# Fitting a minibinder to a RelE/ParE family toxin

The binder covered one face of a target helix, along with the target's nearby N-terminal segment, a surface that mixed hydrophobic and charged side chains. The target was a type II toxin-antitoxin system toxin of the RelE/ParE family, from Bacillota.

Target sequence: MMDTFSVVFYETLSGDKPAKVFLNELSDKQRAKTIRDLKILELYGNRLREPQSKYLEEGIYELRTKQGSNISSILYFFFVGKCIVLTNGFVKKSMKTPKDAITLAVKYKKDYIERYR

Starting binder, 93 residues: NEEEEEEEEENKKVFRKAIEILKKMKELADSSEEVVPALLLELILTIGEADPKLQLILYEQVDEIMKGMKKNIEEYVEKIEDFIKLLEKLLKQ

Co-folded model of the target and the binder:
């Protein structure tokens, strides 16, 4: 059968899943469109390119979902075994990605890799 | 009312089209590696045309199909059949 990526939510040591919390806080319309884009990401994996996916830094990518004047963004990284790990999400009004969100995603990535080596 | 009826009819068009795509995916499950990814993309985009709450429910079924696809052809076909049954129930409403 076709071999696709698996999308998982990063989970903190306390059991919180920041990207899942973000998704659940979105309106039904924003959440549905973001989930559609997550399914496309799962199907294409590392073949997904701009404008839907943008490389940021330190192996962190941004999945961008435009809804009206807002952009719902989920940050993610690739892990072994065709795994896509969703770290955190935010809503922005411009194409500029907040530095503190990137810093957080990098922190979560390092924590994940340390735990699942 | 007329707005609610129009929305229901638009959703039913999505259900009918999704069933058509799912039947093709089932027929071609064992025959072509390139056709299945294209059909799955078409299904994902077709679901995107339904009302948002319905999209959320229907994408859960796409998840099940993708999980089955990673296991084996029997699980893949089973999840397709489950999704078709759900859509047929929704058409009867």
């Amino acid at each position: 059968m076709m071999d696709t990526f698996s999308v998982v939510f990063y989970e903190t040591l306390s059991g919180d899943k920041p990207a899942k919390v973000f998704l659940n806080e979105l309106s039904d319309k924003q959440r549905a469109k973001t989930i559609r884009d997550l399914k496309i990401l799962e199907l294409y994996g590392n073949r997904l390119r701009e404008p839907q996916s943008k490389y940021l830094e330190e192996g962190i990518y941004e999945l961008r979902t435009k809804q009206g004047s807002n952009i719902s963004s989920i940050l993610y990284f690739f892990f072994v075994g065709k795994c896509i790990v969703l770290t955190n999400g935010f809503v922005k009004k411009s194409m500029k990605t907040p530095k503190d969100a990137i810093t957080l995603a990098v922190k979560y990535k390092k924590d994940y890799i340390e735990r699942y080596r | 009312n007329e707005e609610e009826e129009e929305e229901e009819e638009e959703n039913k068009k999505v259900f009918r089209k999704a069933i058509e795509i799912l039947k093709k995916m089932k027929e071609l499950a064992d025959s072509s590696e390139e056709v299945v990814p294209a059909l799955l993309l078409e299904l994902i985009l077709t679901i995107g045309e339904a009302d948002p709450k319905l999209q959320l429910i229907l994408y859960e079924q796409v998840d099940e199909i993708m999980k089955g696809m990673k296991k084996n052809i029997e699980e893949y076909v089973e999840k397709i059949e489950d999704f078709i049954k759900l859509l047929e129930k929704l058409l009867k409403q």

Binder helices 2 and 3 lay against the target helix from D28 to Y44, and binder helix 4 reached target M1. Each candidate carried mutations in the binder and was compared with the best design so far, the reference. All structures and binding effects here are computed and would need experimental confirmation.

## Candidate 1

In the M66N variant, predicted recognition of the target was far poorer. The methionine, on helix 3, had rested against target E42 and L43, whereas asparagine only grazed E42. The salt bridge from binder K70 to target E42 also disappeared. A short polar side chain probably could not replace that hydrophobic cover.

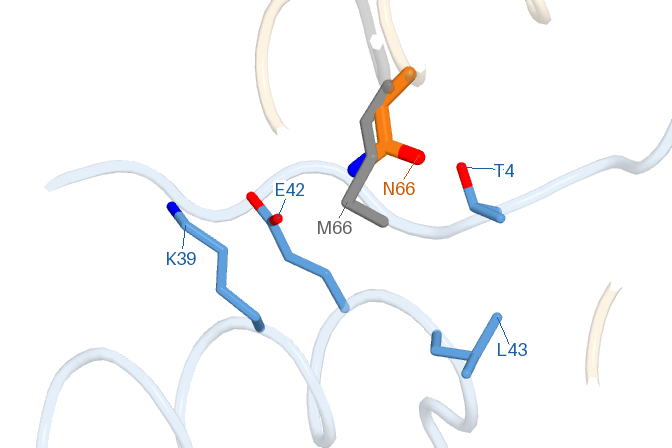
M66N near target T4, K39, E42 and L43, with the old side chain gray, the new one orange and target residues blue. The close-ups each come from a single predicted structure, whose polar contacts are dashed; the text follows the consensus of the predictions, so the two can differ.

## Candidate 2

A38S/N72G was predicted to be beneficial and became the reference. Position 38, on helix 2, had no lasting target contact in either form, and loop position 72 only brushed target M1 before and after. The contacts did not explain the gain, and neither mutation was tried alone.

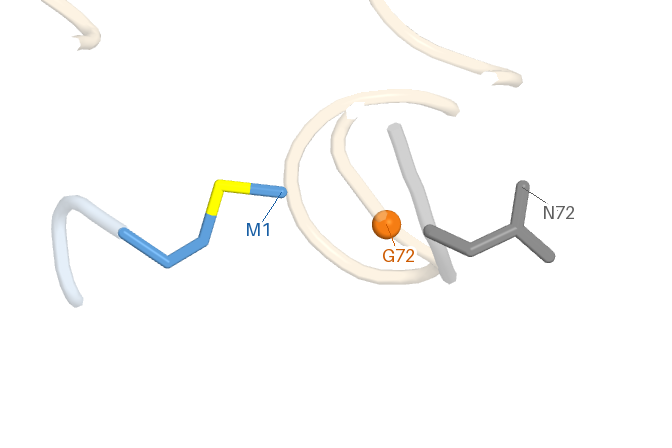
N72G beside target M1.

## Candidate 3

With K89E, the modelled interface was about as good as the reference's, and the mutation was not kept. Neither residue at this helix 4 position engaged the target, which probably made the charge reversal harmless, although binder K70 lost its packing against target T4.

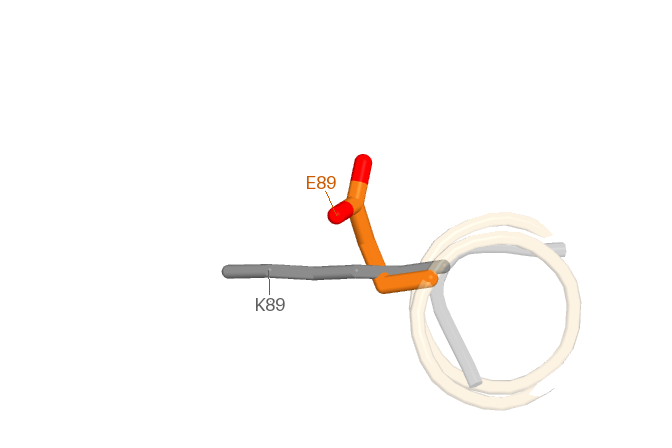
K89E, with no target residue close enough to draw.

## Candidate 4

The binder bearing D63G/M66F was expected to hold the target better and became the reference. On helix 3, glycine gave up the salt bridge to target K39 but removed a negative charge near target E42. Phenylalanine kept the methionine's contacts with target E42 and L43 and added T4 and K39, while binder K70 lost a hydrogen bond to the target F5 backbone. Broader packing, relief of repulsion or both may have helped.

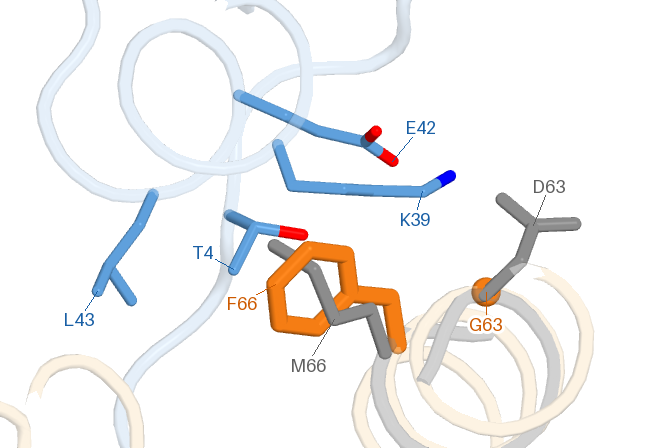
D63G/M66F with target T4, K39, E42 and L43.

## Candidate 5

With K53Q/G63L in place, predicted binding was far weaker, and the binder could not be placed reliably. On helix 3, K53 had touched target D28, and G63 had just reached target K39. Leucine may have crowded the interface, or the lost positive charge may have mattered.

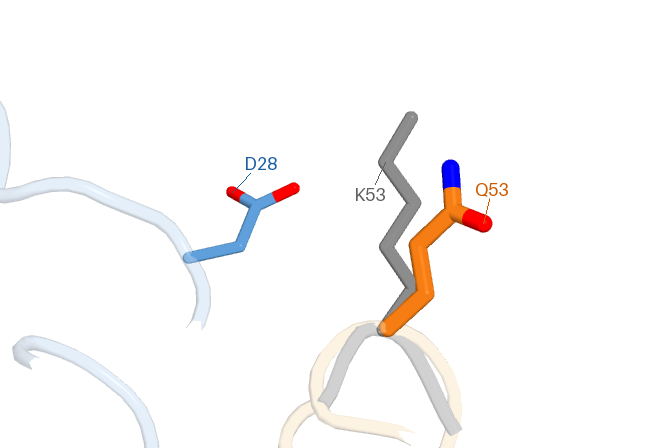
K53Q near target D28, overlaid on the earlier design's pose.

## Candidate 6

In the L40I/F66W variant, modelled recognition was poorer. Isoleucine on helix 2 still met target L43, as leucine had. Tryptophan retained target T4, E42 and L43 and hydrogen-bonded to E42, but lost K39. The larger ring may have fitted less well, though the isoleucine could also have been responsible.

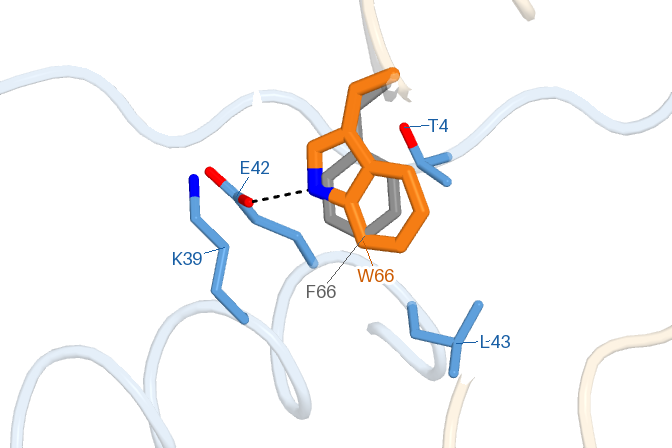
F66W with target T4, K39, E42 and L43.

## Candidate 7

F66N/K70H came out as strongly detrimental to predicted binding. Asparagine exchanged all the ring's packing for hydrogen bonds to target T4 and the F5 backbone. Histidine, one helical turn along, bonded to target T4 and S6, where lysine had bonded only to T4. As in candidate 1, losing hydrophobic cover at 66 was the likely cost, though histidine's share was unknown.

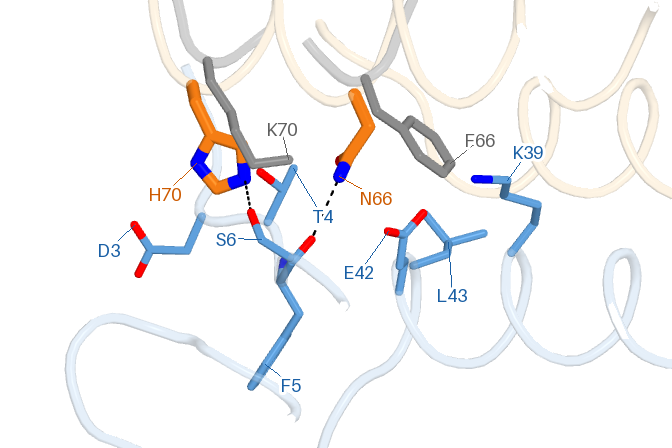
F66N/K70H with target D3, T4, F5, S6, K39, E42 and L43.

## Candidate 8

For I44E/M69F, the computed interface was far worse, with no dependable binding position. I44 on helix 2 had lain against target K39 and I40, and M69 on helix 3 against target M2 and T4. Burying a carboxylate beside I40 could have been costly, as could replacing flexible methionine with a rigid ring.

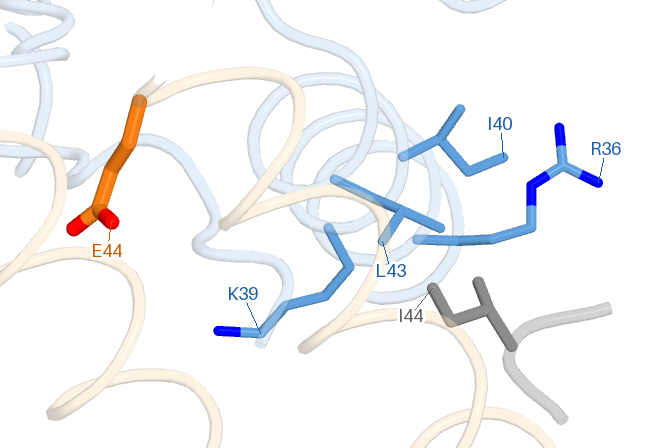
I44E near target R36, K39, I40 and L43, overlaid on the earlier design's pose.

## Candidate 9

The binder bearing K70R was predicted to hold the target about as well as the reference, which stayed. Arginine preserved lysine's hydrogen bond to target T4 and contact with S6, adding a bond to the F5 backbone and a salt bridge to E42. Competition from water may have left these additions worth little.

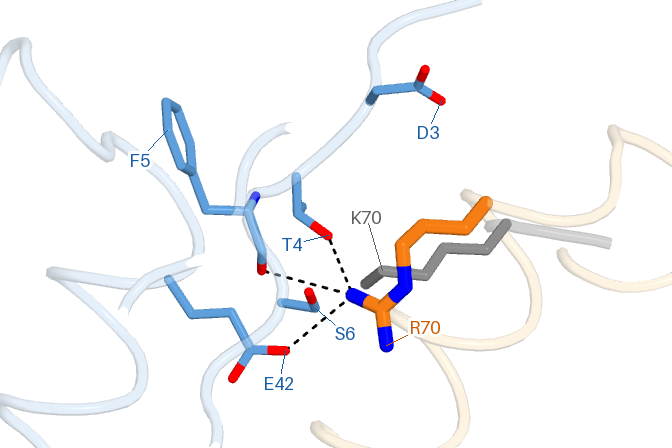
K70R with target D3, T4, F5, S6 and E42.

## Candidate 10

With V35L/K70R introduced, expected binding was much as before, and neither mutation was kept. Leucine on helix 2 lost valine's contacts with target M1 and M2, while binder E33 gained contact with M1 and a hydrogen bond to its backbone, perhaps compensating. Arginine again added a bond to the target F5 backbone.

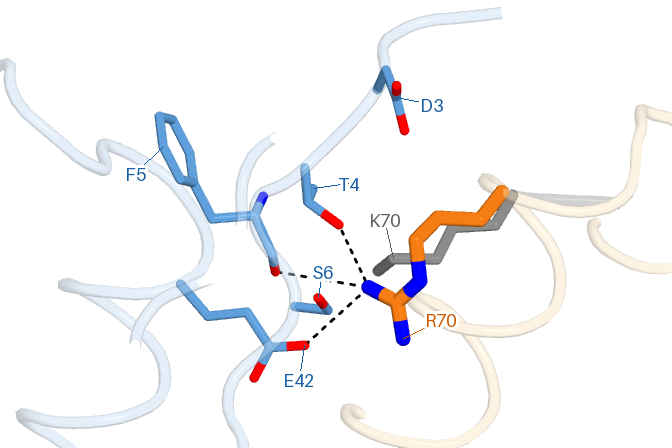
K70R with target D3, T4, F5, S6 and E42.

## Candidate 11

In the I57K/K70R variant, predicted recognition was intact, and the reference stood. Position 57 on helix 3 made no sustained target contact either way. Arginine bonded to target T4 and the F5 backbone but left S6, and binder K53 gained a salt bridge to target D28, with no evident net benefit.

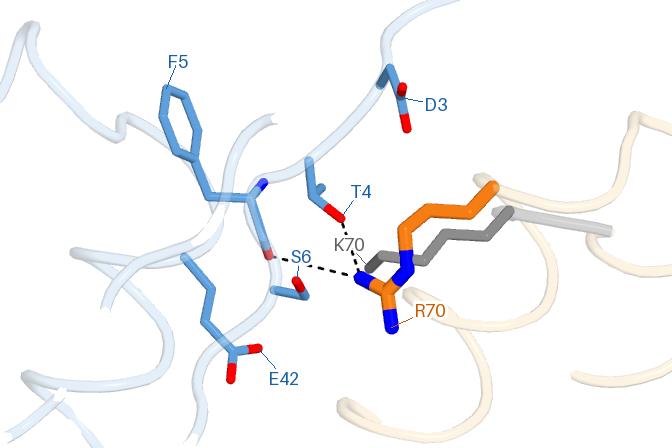
K70R with target D3, T4, F5, S6 and E42.

## Candidate 12

L41F/F66L was computed to be detrimental. On helix 2, phenylalanine met target I40 and Y44 just as leucine had. At 66, leucine kept only target E42, losing T4, K39 and L43. That shrunken footprint was the more obvious explanation, although the mutations were not separated.

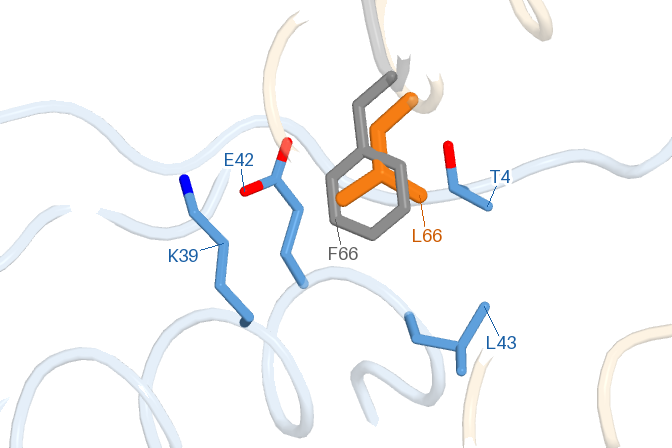
F66L with target T4, K39, E42 and L43.

## Candidate 13

P37L gave a better predicted interface and became the reference. Proline on helix 2 had touched only target M2, whereas leucine also reached L43 and Y44. Binder E33 and V36 gained contact with target M2, and binder K70 formed a salt bridge to target D3. The longer side chain probably helped by spanning the N-terminal segment and the helix.

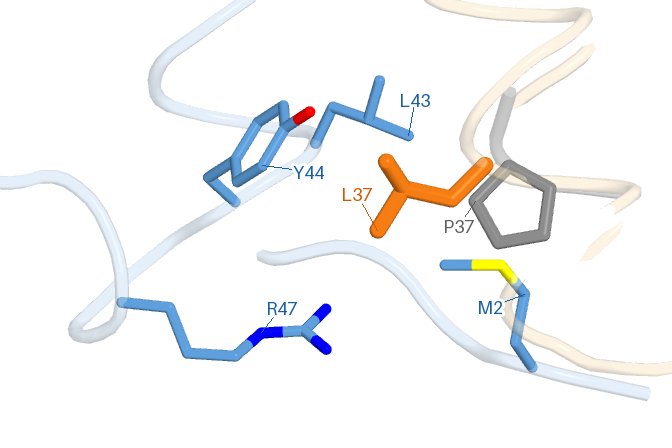
P37L with target M2, L43, Y44 and R47.

## Candidate 14

The binder bearing G48D/I73V was expected to hold the target far less well. On helix 2, glycine had made no stable contact, while aspartate formed a salt bridge to target R36. Valine on helix 4 still touched target M1, but binder Y59 lost contact with target K39. The contacts did not clearly explain so large a drop, though aspartate may have filled space that needed to stay open.

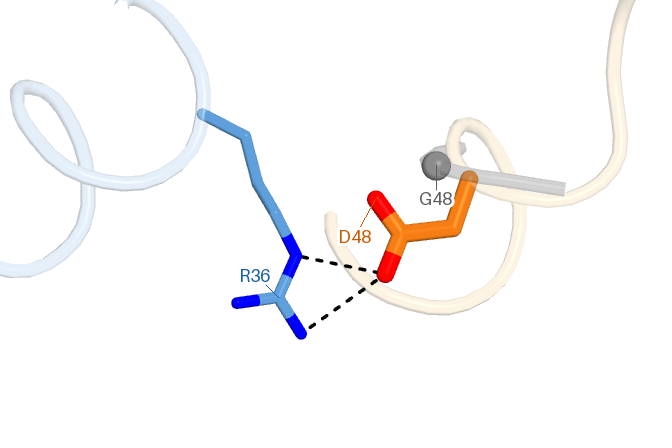
G48D beside target R36.

## Candidate 15

With L37K/F66P in place, modelled binding was far weaker, and no convincing complex emerged. Leucine had contacted target M2, L43 and Y44, and phenylalanine target T4, E42 and L43. Proline removed the ring and could have distorted helix 3, but this pair alone could not assign the loss.

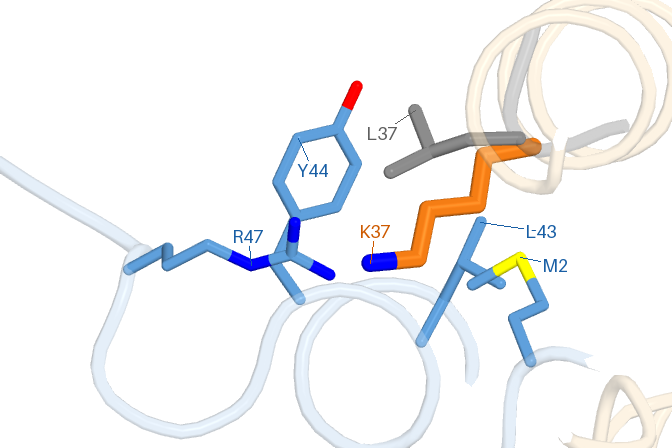
L37K near target M2, L43, Y44 and R47, overlaid on the earlier design's pose.

## Candidate 16

In the L37K variant, predicted recognition was essentially unchanged, and leucine was retained. Lysine reached the same target M2, L43 and Y44, despite bringing its charge near target R47. Its aliphatic stem apparently substituted for leucine, which implicated F66P in the previous candidate's loss.

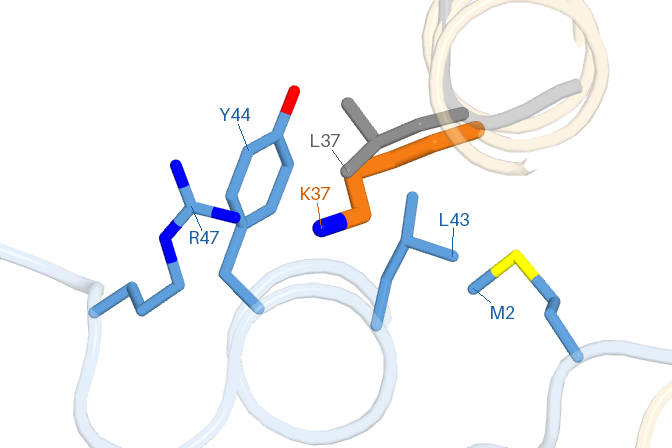
L37K with target M2, L43, Y44 and R47.

## Candidate 17

K70R/K71E proved inconsequential in the prediction and was not kept. K70 had made a salt bridge to target D3 and hydrogen bonds to T4, while arginine only skimmed target D3 through S6. Position 71 on helix 3 stayed clear of the target, and binder M69 gained contact with target D3. These particular bonds from position 70 therefore seemed dispensable.

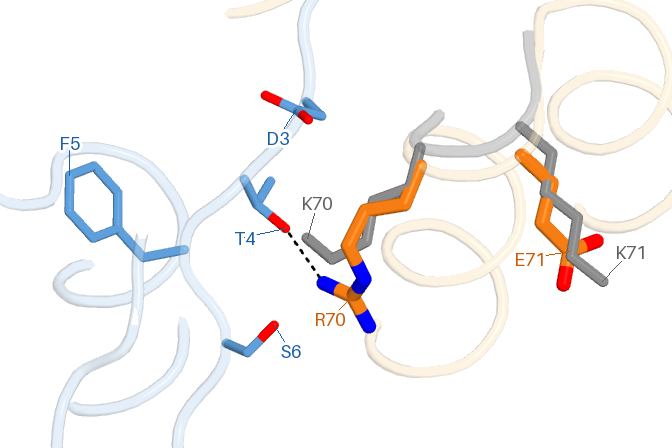
K70R/K71E with target D3, T4, F5 and S6.

## What this target wants from a binder

The best design was candidate 13, carrying P37L/A38S/D63G/M66F/N72G. Its interface was confidently modelled, and its predicted binding was far better than at the start.

Final binder: NEEEEEEEEENKKVFRKAIEILKKMKELADSSEEVVLSLLLELILTIGEADPKLQLILYEQVGEIFKGMKKGIEEYVEKIEDFIKLLEKLLKQ

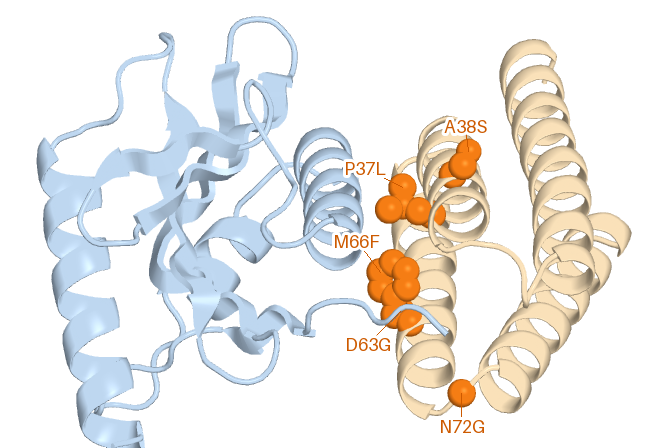
The final complex, with the target pale blue, the binder pale orange and side chains differing from the start as orange spheres.

The predictions favored hydrophobic cover around target L43. At binder position 66, the best design used phenylalanine against target T4, E42 and L43, paired with glycine at 63. Position 37 favored a side chain long enough to span target M2, L43 and Y44, with leucine and lysine serving equally. Position 70 accepted lysine or arginine.

Binder L40, L41 and I44 covered target K39, I40, L43 and Y44, while binder P52, K53, Q55, L56 and Y59 followed the target helix from D28 to K39. Binder M69, I73 and Y76 gathered around target M1. None of these was changed alone, so their individual preferences remained uncertain.

The predictions argued most clearly against asparagine or proline at 66. Tryptophan or leucine there, leucine at 63, and acidic residues at 44 or 48 also warranted caution, though each came with a second mutation. Extra hydrogen bonds and salt bridges were a poor guide to improvement, and the modelled gains at the interface came with broader packing.